Mutational analysis of a minibinder against an oyster C-type lectin domain-containing protein

Target, a C-type lectin domain-containing protein from Ostreidae: MFSVNKNQRKCLCCPDLTGSDITDPEWESFIPPACATGYATYNYTDIQICLKYVSVPASYPEAAELCEAEGGDLIRLDSQLKHDIMTDYLVPIANGSTIDVWIQGEKYAGGYIFHDGSPFPTDFGTGTFCPVELNSDPNEIRFRAHGSTTFKCWDRAQHHLYSYLCEYYRRFTI

Starting minibinder: GMKLLRKVLLPSLEEAERLARELGAELDVENPEAGYAIYESEDGTILVTVRQEAPGVFRVMVFRQRPRPRQ

In silico complex, binder last:
């Protein structure tokens, strides 16, 4: 690779350098396009996050599949950054009303997990996202974000119909 | 995770129920006013969702999901 460097190592880290060609047209081809139509774009140093609110309600399995058909999944709230981005995106959409949107997650084997089985965090630096007193009904194994200007996770059985939030993202590897 | 195995449009709820039962899934939840139903196999690994999209048009999706602990 460059790819670097090749040599490598020259890595540098960064968008760098070997290249005779730091301004090389090939370097420019790594700039991600805007997110697909209908998706809001959130750009960061090494990742582009794309979010889409879908107001037409669906059951959880339907919502997840519809997001997957577009190349993504229901939003994965695995960090404070993702929670902040979701809030920023949803507050204008809610426009003072309380809304509910499906988010990725399930109760399984005594824990809360994402679709890939990794841990779903119930707390963030701003406090509890999923309150401990969530209903213990064994059928309420999925989660929705509920709120208007701040959002908390509430559990729900997967047959209920809600709007939903799709996410996909691109990463760059140097 | 949940994996889509099949997606079809069927002309009636009766046809959707027949497909679900052929897969070993039984009715779990039904909401006739919203035009939908969900069927689940005994071990929870097969889930069938039925959604009416229009008169005479039912979207049926078949999923495989993680086995559920009993009940």
């Amino acid at each position: 690779m460059f790819s670097v460097n090749k040599n490598q190592r020259k890595c540098l880290c960064c968008p760098d350098l070997t290249g005779s060609d730091i301004t090389d047209p090939e370097w420019e081809s790594f700039i991600p396009p805007a997110c697909a139509t209908g998706y809001a774009t959130y750009n960061y140093t090494d990742i582009q996050i794309c979010l889409k609110y879908v107001s037409v309600p669906a059951s959880y399995p339907e919502a997840a599949e519809l997001c997957e058909a577009e190349g993504g999944d229901l939003i994965r709230l695995d960090s404070q950054l993702k929670h902040d981005i979701m809030t920023d995106y949803l507050v204008p959409i809610a426009n003072g009303s309380t809304i509910d949107v499906w988010i990725q997650g399930e109760k399984y084997a005594g824990g809360y997990i994402f679709h890939d089985g990794s841990p779903f965090p119930t707390d963030f630096g701003t406090g509890t996202f999923c309150p401990v007193e969530l209903n213990s009904d064994p059928n309420e194994i999925r989660f929705r974000a509920h709120g208007s200007t701040t959002f908390k996770c509430w559990d729900r059985a997967q047959h209920h119909l809600y709007s939903y939030l799709c996410e996909y993202y691109r990463r760059f590897t140097i | 995770g949940m994996k889509l195995l099949r997606k079809v449009l069927l002309p009636s709820l009766e046809e959707a129920e027949r497909l679900a039962r052929e897969l070993g899934a039984e009715l779990d939840v039904e909401n006739p006013e919203a035009g939908y139903a969900i069927y689940e196999s005994e071990d929870g690994t097969i889930l069938v969702t039925v959604r009416q999209e229009a008169p005479g048009v039912f979207r049926v999706m078949v999923f495989r999901q993680r086995p559920r602990p009993r009940q």

All structures and effects on binding reported here were computed, and none was measured experimentally.

Step 1. G1H and R51L were introduced into the starting design. Binder Gly1 had formed a backbone-to-backbone hydrogen bond with target His115, while Arg51, on strand 4, had formed a salt bridge with target Glu62 and a hydrogen bond to the backbone of Pro57. The variant ranked lower and was discarded. It could not be placed reliably on the target. Leucine can supply neither of the arginine's polar interactions, a plausible cost, although His1 may also have contributed.

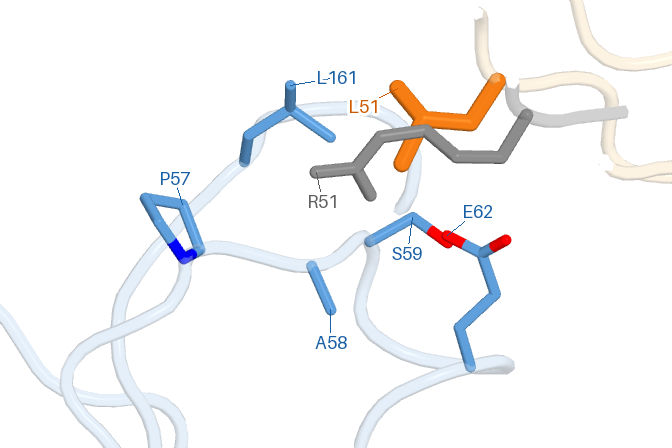
R51L near target Pro57, Ser59 and Glu62, with the old side chain in gray, the new one in orange and target residues in blue. Here and below, any dashes link polar atoms that lie close in one sampled model; only those that persist from model to model count as bonds in the text.

Step 2. L4Y was paired with R66D. Binder Leu4, on strand 1, had rested against target Glu65. Arg66, in a loop, had formed a salt bridge with target Glu106, packed against Tyr108 and Ile113, and hydrogen-bonded to the backbone of His115. Predicted affinity fell, and the parent was kept. No dependable binding geometry emerged. An aspartate might be repelled by Glu106 and a tyrosine might crowd Glu65, but the two effects could not be separated.

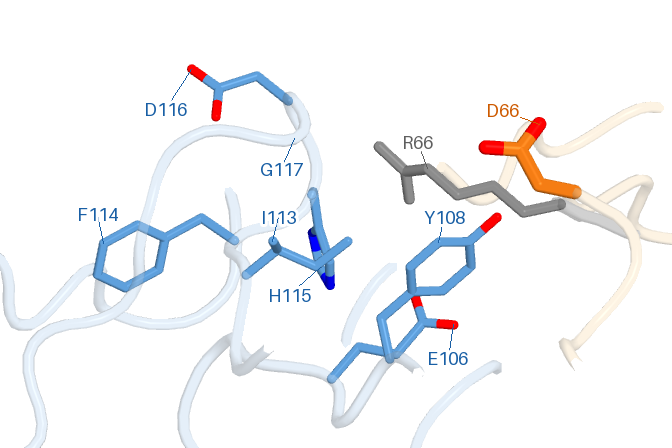
R66D near target Glu106, Tyr108, Ile113 and His115.

Step 3. R51Y replaced the binder arginine that engaged target Glu62 and Pro57, and P69Y replaced a loop proline that only grazed target Tyr108. Computed binding went down, so neither mutation was retained. The position of the binder was again uncertain. Tyrosine, like leucine, lacks the charge to pair with Glu62, which suggested a need for Arg51, though both replacements had been accompanied by another mutation.

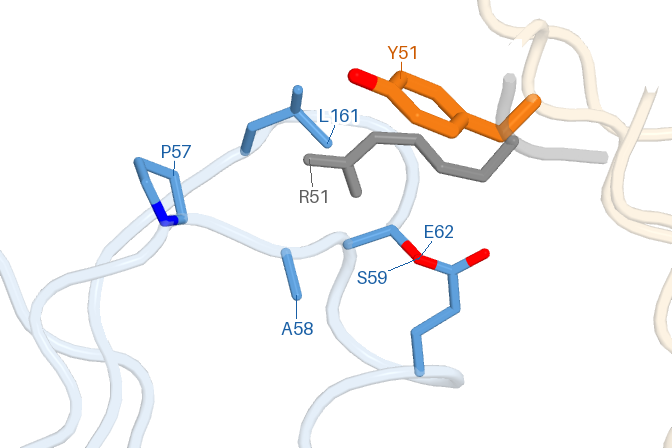
R51Y beside target Pro57, Ser59 and Glu62.

Step 4. The mutations were Y36L and Q65H. Binder Tyr36, on strand 3, had packed against target His159 and Leu161 and hydrogen-bonded to the His159 backbone. Gln65, on strand 5, had made only marginal contact with target Arg142 and Gln158. This variant ranked lower than the parent and was dropped. Its complex was too uncertain for contacts to be assigned. Losing the tyrosine's ring and hydroxyl seemed the likelier cause, given how little Gln65 had touched.

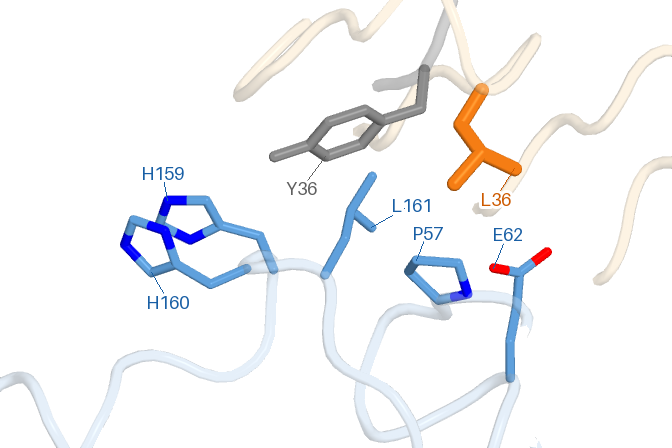
Y36L near target Glu62, His159 and Leu161.

Step 5. L4I altered the binder leucine lying against target Glu65, and E53I altered a strand 4 glutamate with no persistent target contact. Predicted affinity rose sharply, and this variant became the parent. Ile4 still packed against Glu65, and Ile53 stayed clear of the target. Binder Lys7 gained a salt bridge with Glu65, Tyr36 gained packing against target Ser59, and Thr49 moved its contact from target Pro61 to Glu62. The bond between binder Gly1 and target His115 was lost. Beta-branched isoleucine favors strands, so either mutation may have steadied the binder's sheet, and removing Glu53 may have eased repulsion from the target's acidic helix. Neither was tested alone.

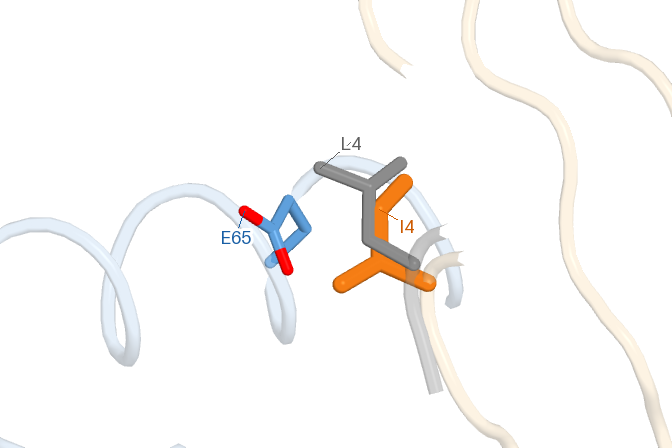
L4I beside target Glu65.

Step 6. I38M and R66I came next. Binder Ile38, on strand 3, had packed against target His159, and Arg66 had retained its salt bridge with target Glu106 and its packing against Tyr108. Computed binding went up, and both mutations were carried forward. Met38 kept the His159 contact, whereas Ile66 only brushed Tyr108. Binder Tyr36 exchanged its hydrogen bond to the His159 backbone for one to target Ser59 and began to pack against Glu62. The Glu106 salt bridge was evidently dispensable in this combination. The gain may have come from the resettled Tyr36, but could not be assigned to either mutation.

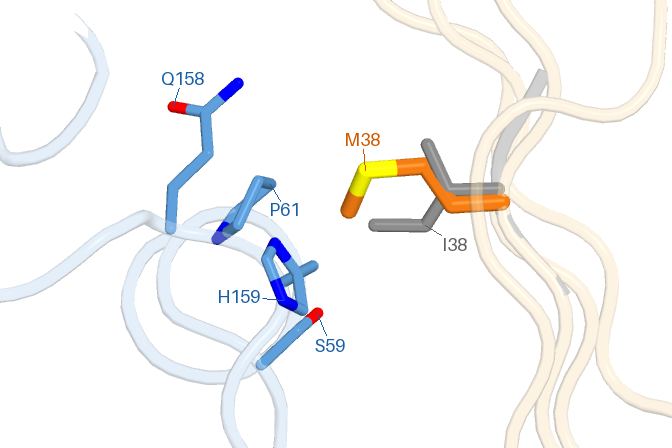
I38M near target Ser59, Pro61, Gln158 and His159.

Step 7. M38E alone changed the binder methionine resting on target His159. Predicted affinity was higher, making this variant the new parent. Glu38 also packed against His159, while binder Thr49 lost its packing against target Glu62 and binder Gln65 lost a hydrogen bond to target Gln158. The contacts did not explain the improvement. A flexible, polar side chain may suit this histidine-bearing loop, but no new salt bridge or hydrogen bond was seen.

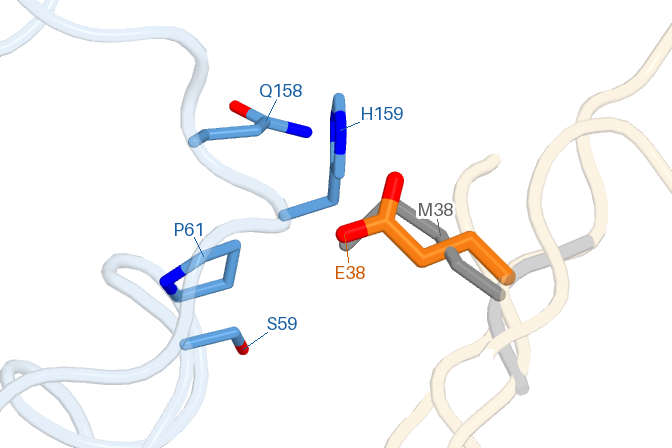
M38E near target Ser59, Pro61, Gln158 and His159.

Step 8. M2N was combined with T49V. Binder Met2, on strand 1, had packed against target Pro61, and Thr49, on strand 4, had lightly touched Pro61 and Glu62. The pair ranked lower and was not kept. Val49 packed against both of those target residues, but Asn2 only skimmed Pro61 and Arg142, and binder Tyr36 lost contact with target Leu161. A short, polar asparagine probably covered the nonpolar proline ring less well than methionine, although the valine's own effect remained unknown.

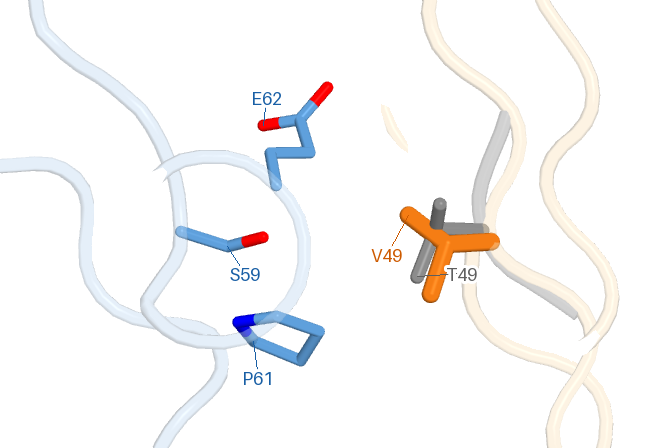
T49V beside target Ser59, Pro61 and Glu62.

Step 9. M2D and E38F replaced the binder residues that packed against target Pro61 and His159, respectively. Predicted affinity fell, leaving the parent unchanged. Asp2 formed a salt bridge with target Arg142 in place of the Pro61 contact, and Phe38 spread across target Ser59, Pro61, Gln158 and His159. Binder Thr49 regained target Glu62, and Gln65 hydrogen-bonded to Arg142. However, binder Tyr36 lost Ser59 and Glu62 and returned to its bond with the His159 backbone. The new contacts apparently did not make up for losing methionine on Pro61, for displacing Tyr36, or for both.

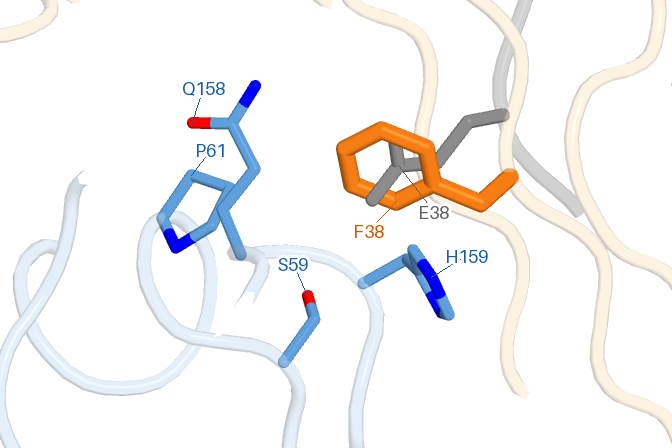
E38F among target Ser59, Pro61, Gln158 and His159.

Step 10. The single mutation I4F placed an aromatic ring where binder Ile4 had packed against target Glu65. Computed binding went down steeply, and the mutation was rejected. No reliable complex was obtained. The ring was probably too large for the space against the target helix, and it also gave up isoleucine's beta-branching.

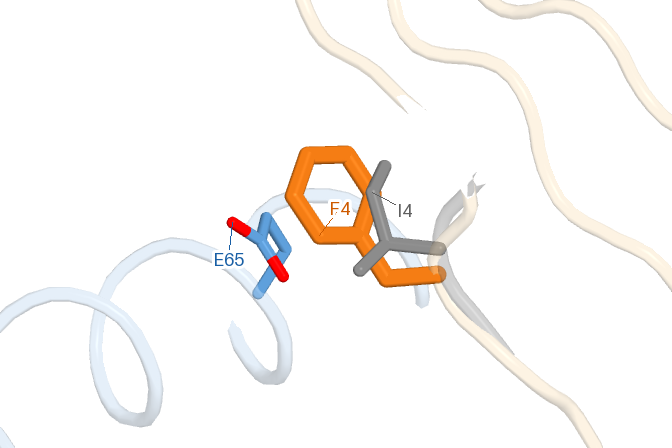
I4F beside target Glu65, with the variant superimposed on the parent's pose.

Step 11. I4Y was introduced with M61F. Binder Ile4 had contacted target Glu65, and Met61, on strand 5, had lain across Glu62, Glu65 and Leu66 of the same helix. The variant ranked far lower and was discarded. Its placement on the target could not be established. Rigid rings may have fitted the helix poorly where aliphatic side chains had nestled against it, but the share due to Phe61 was unresolved.

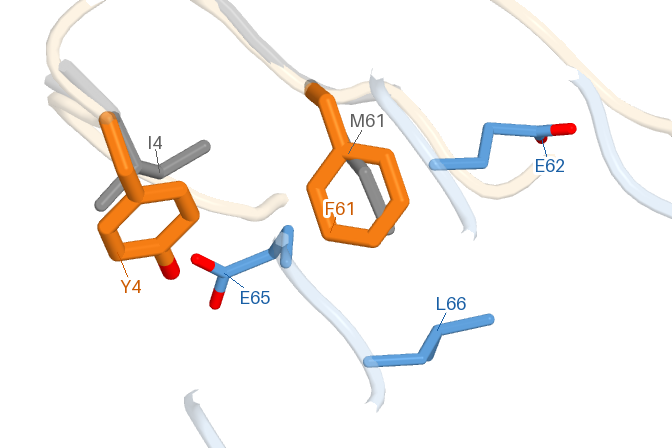
M61F and I4Y near target Glu62, Glu65 and Leu66, with the variant superimposed on the parent's pose.

Step 12. I4D and E38Y changed the binder residues facing target Glu65 and His159, respectively. Predicted affinity was much lower, and the parent was retained. Asp4 still touched Glu65, bringing like charges close together. Tyr38 packed against His159 and hydrogen-bonded to target Gln158, as did binder Gln65, and Thr49 regained target Glu62. Binder Ile66 lost its packing against target Tyr108. As in the Phe38 variant, binder Tyr36 gave up its hydrogen bond to target Ser59 and its Glu62 contact and bonded to the His159 backbone. Repulsion at position 4 was a likely cause, possibly compounded by a ring at position 38 disturbing Tyr36.

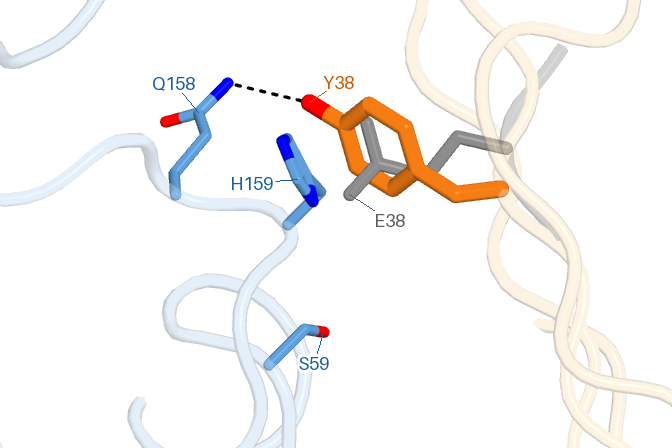
E38Y near target Ser59, Gln158 and His159.

Step 13. G1H was tested with R59Y. In this parent, the backbone of binder Gly1 had hydrogen-bonded to target Glu106, and Arg59, on strand 5, had formed a salt bridge with target Glu62 and packed against Leu66. Predicted affinity fell markedly, and both mutations were dropped. His1 packed against target His115 and bonded to its backbone, but Tyr59 made only slight contact with Glu65. Binder Lys7 gained packing against Glu65, while binder Tyr36, Arg51 and Met61 lost their contacts with target Leu161, Pro57 and Leu66, respectively. Removing a charged partner of Glu62 plausibly loosened the interface, although His1 had now appeared in two lower-ranked variants and could not be cleared.

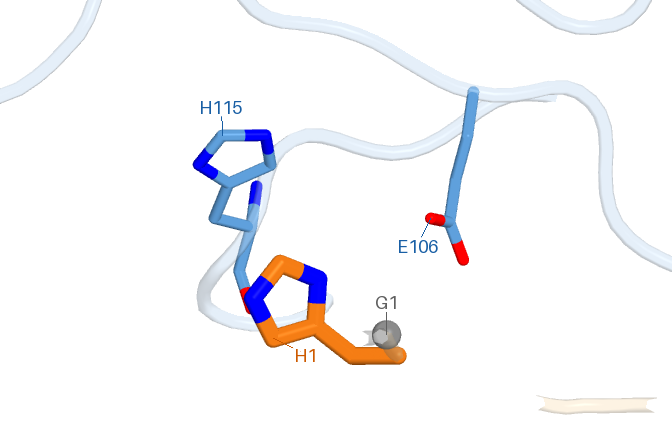
G1H near target Glu106 and His115.

Step 14. M2W replaced the binder methionine on target Pro61, and Q71I replaced the terminal glutamine, which had scarcely touched target Pro138. Computed binding went down, and the variant was set aside. Trp2 packed against target Ala64 instead of Pro61, Ile71 remained at the fringe of Pro138, and binder Ile66 lost its packing against target Tyr108. As with asparagine and aspartate at position 2, the weakened Pro61 contact offered a likely explanation, suggesting that hydrophobicity alone was insufficient there.

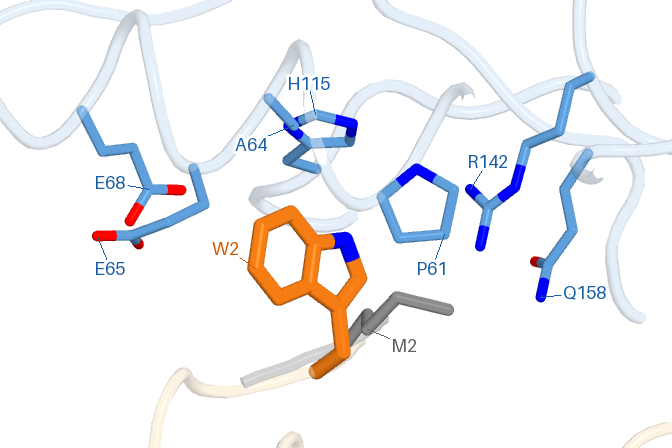
M2W near target Pro61, Ala64, His115 and Arg142.

Step 15. I4Y was made on its own, replacing the binder isoleucine against target Glu65. Predicted affinity was far lower, so Ile4 stayed. Tyr4 still packed against Glu65, but binder Lys7 lost its salt bridge with that residue. Together with I4F, this suggested that a ring at position 4 interfered with the arrangement around Glu65. It also showed that Tyr4 could account for a large drop like that in step 11 without Phe61.

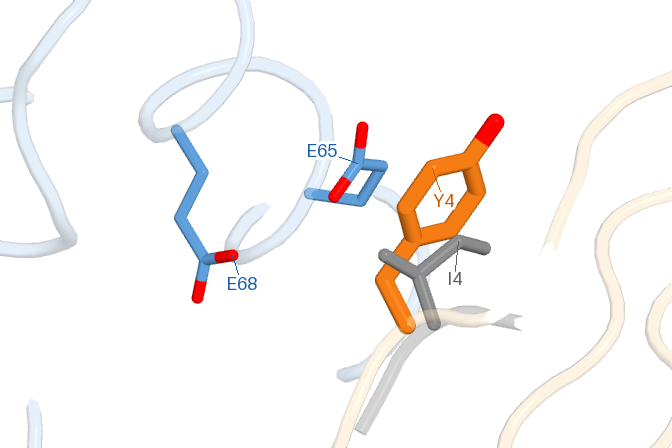
I4Y near target Glu65 and Glu68.

Step 16. M2Y and F63M were introduced together. Binder Met2 had packed against target Pro61, and Phe63, on strand 5, against both Pro61 and Glu65. The variant ranked far below the parent and was not adopted. The binder shifted on the target: Tyr2 left Pro61 for Tyr60, His115 and Arg142 and formed a backbone hydrogen bond with His115, while Met63 touched only Pro61. Binder Lys7 gained packing against Glu65 and Met61 against Pro61, but the same Leu161, Pro57 and Leu66 contacts were lost as in step 13. Changing both residues over Pro61 probably unseated the sheet, though their separate effects were unknown.

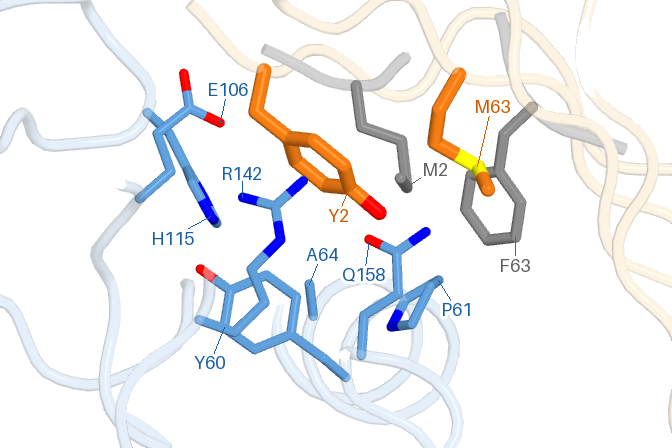
M2Y and F63M near target Tyr60, Pro61, His115 and Arg142.

The best design was the one from step 7. It carried L4I, I38E, E53I and R66I, ranked far higher than the starting design and had a confidently predicted interface.

Final minibinder: GMKILRKVLLPSLEEAERLARELGAELDVENPEAGYAEYESEDGTILVTVRQIAPGVFRVMVFRQIPRPRQ

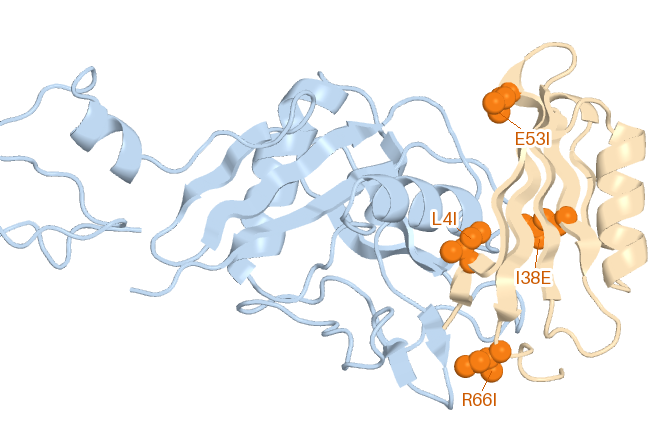
The whole final complex, with the target in pale blue, the binder in pale orange and side chains that differ from the start as orange spheres.

Overall, the predictions favored a binder sheet laid against the target helix bearing Pro61, Glu62, Glu65 and Leu66. Nonpolar binder residues Met2, Leu47 and Phe63 covered Pro61, and flexible Met61 lay along the helix. Positive side chains met its glutamates, with Arg51 and Arg59 at Glu62 and Lys7 at Glu65. The clearest preference was at binder position 4, where compact, aliphatic isoleucine far outranked phenylalanine or tyrosine. At the neighboring target loops, the predictions favored binder Tyr36 bonded to Ser59 and packed against His159 and Leu161, with Val29 and Glu38 also on His159; glutamate outranked methionine at position 38. At the edge, binder Ile66 sufficed against target Tyr108 without a salt bridge to Glu106.

The predictions argued most directly against a ring at binder position 4. On the weaker evidence of paired mutations, they also disfavored an acid at that position, a ring at position 38, and replacement of Met2, Tyr36, Arg51, Arg59 or Phe63. New contacts elsewhere did not raise predicted affinity when those to the helix and its adjoining loops were given up.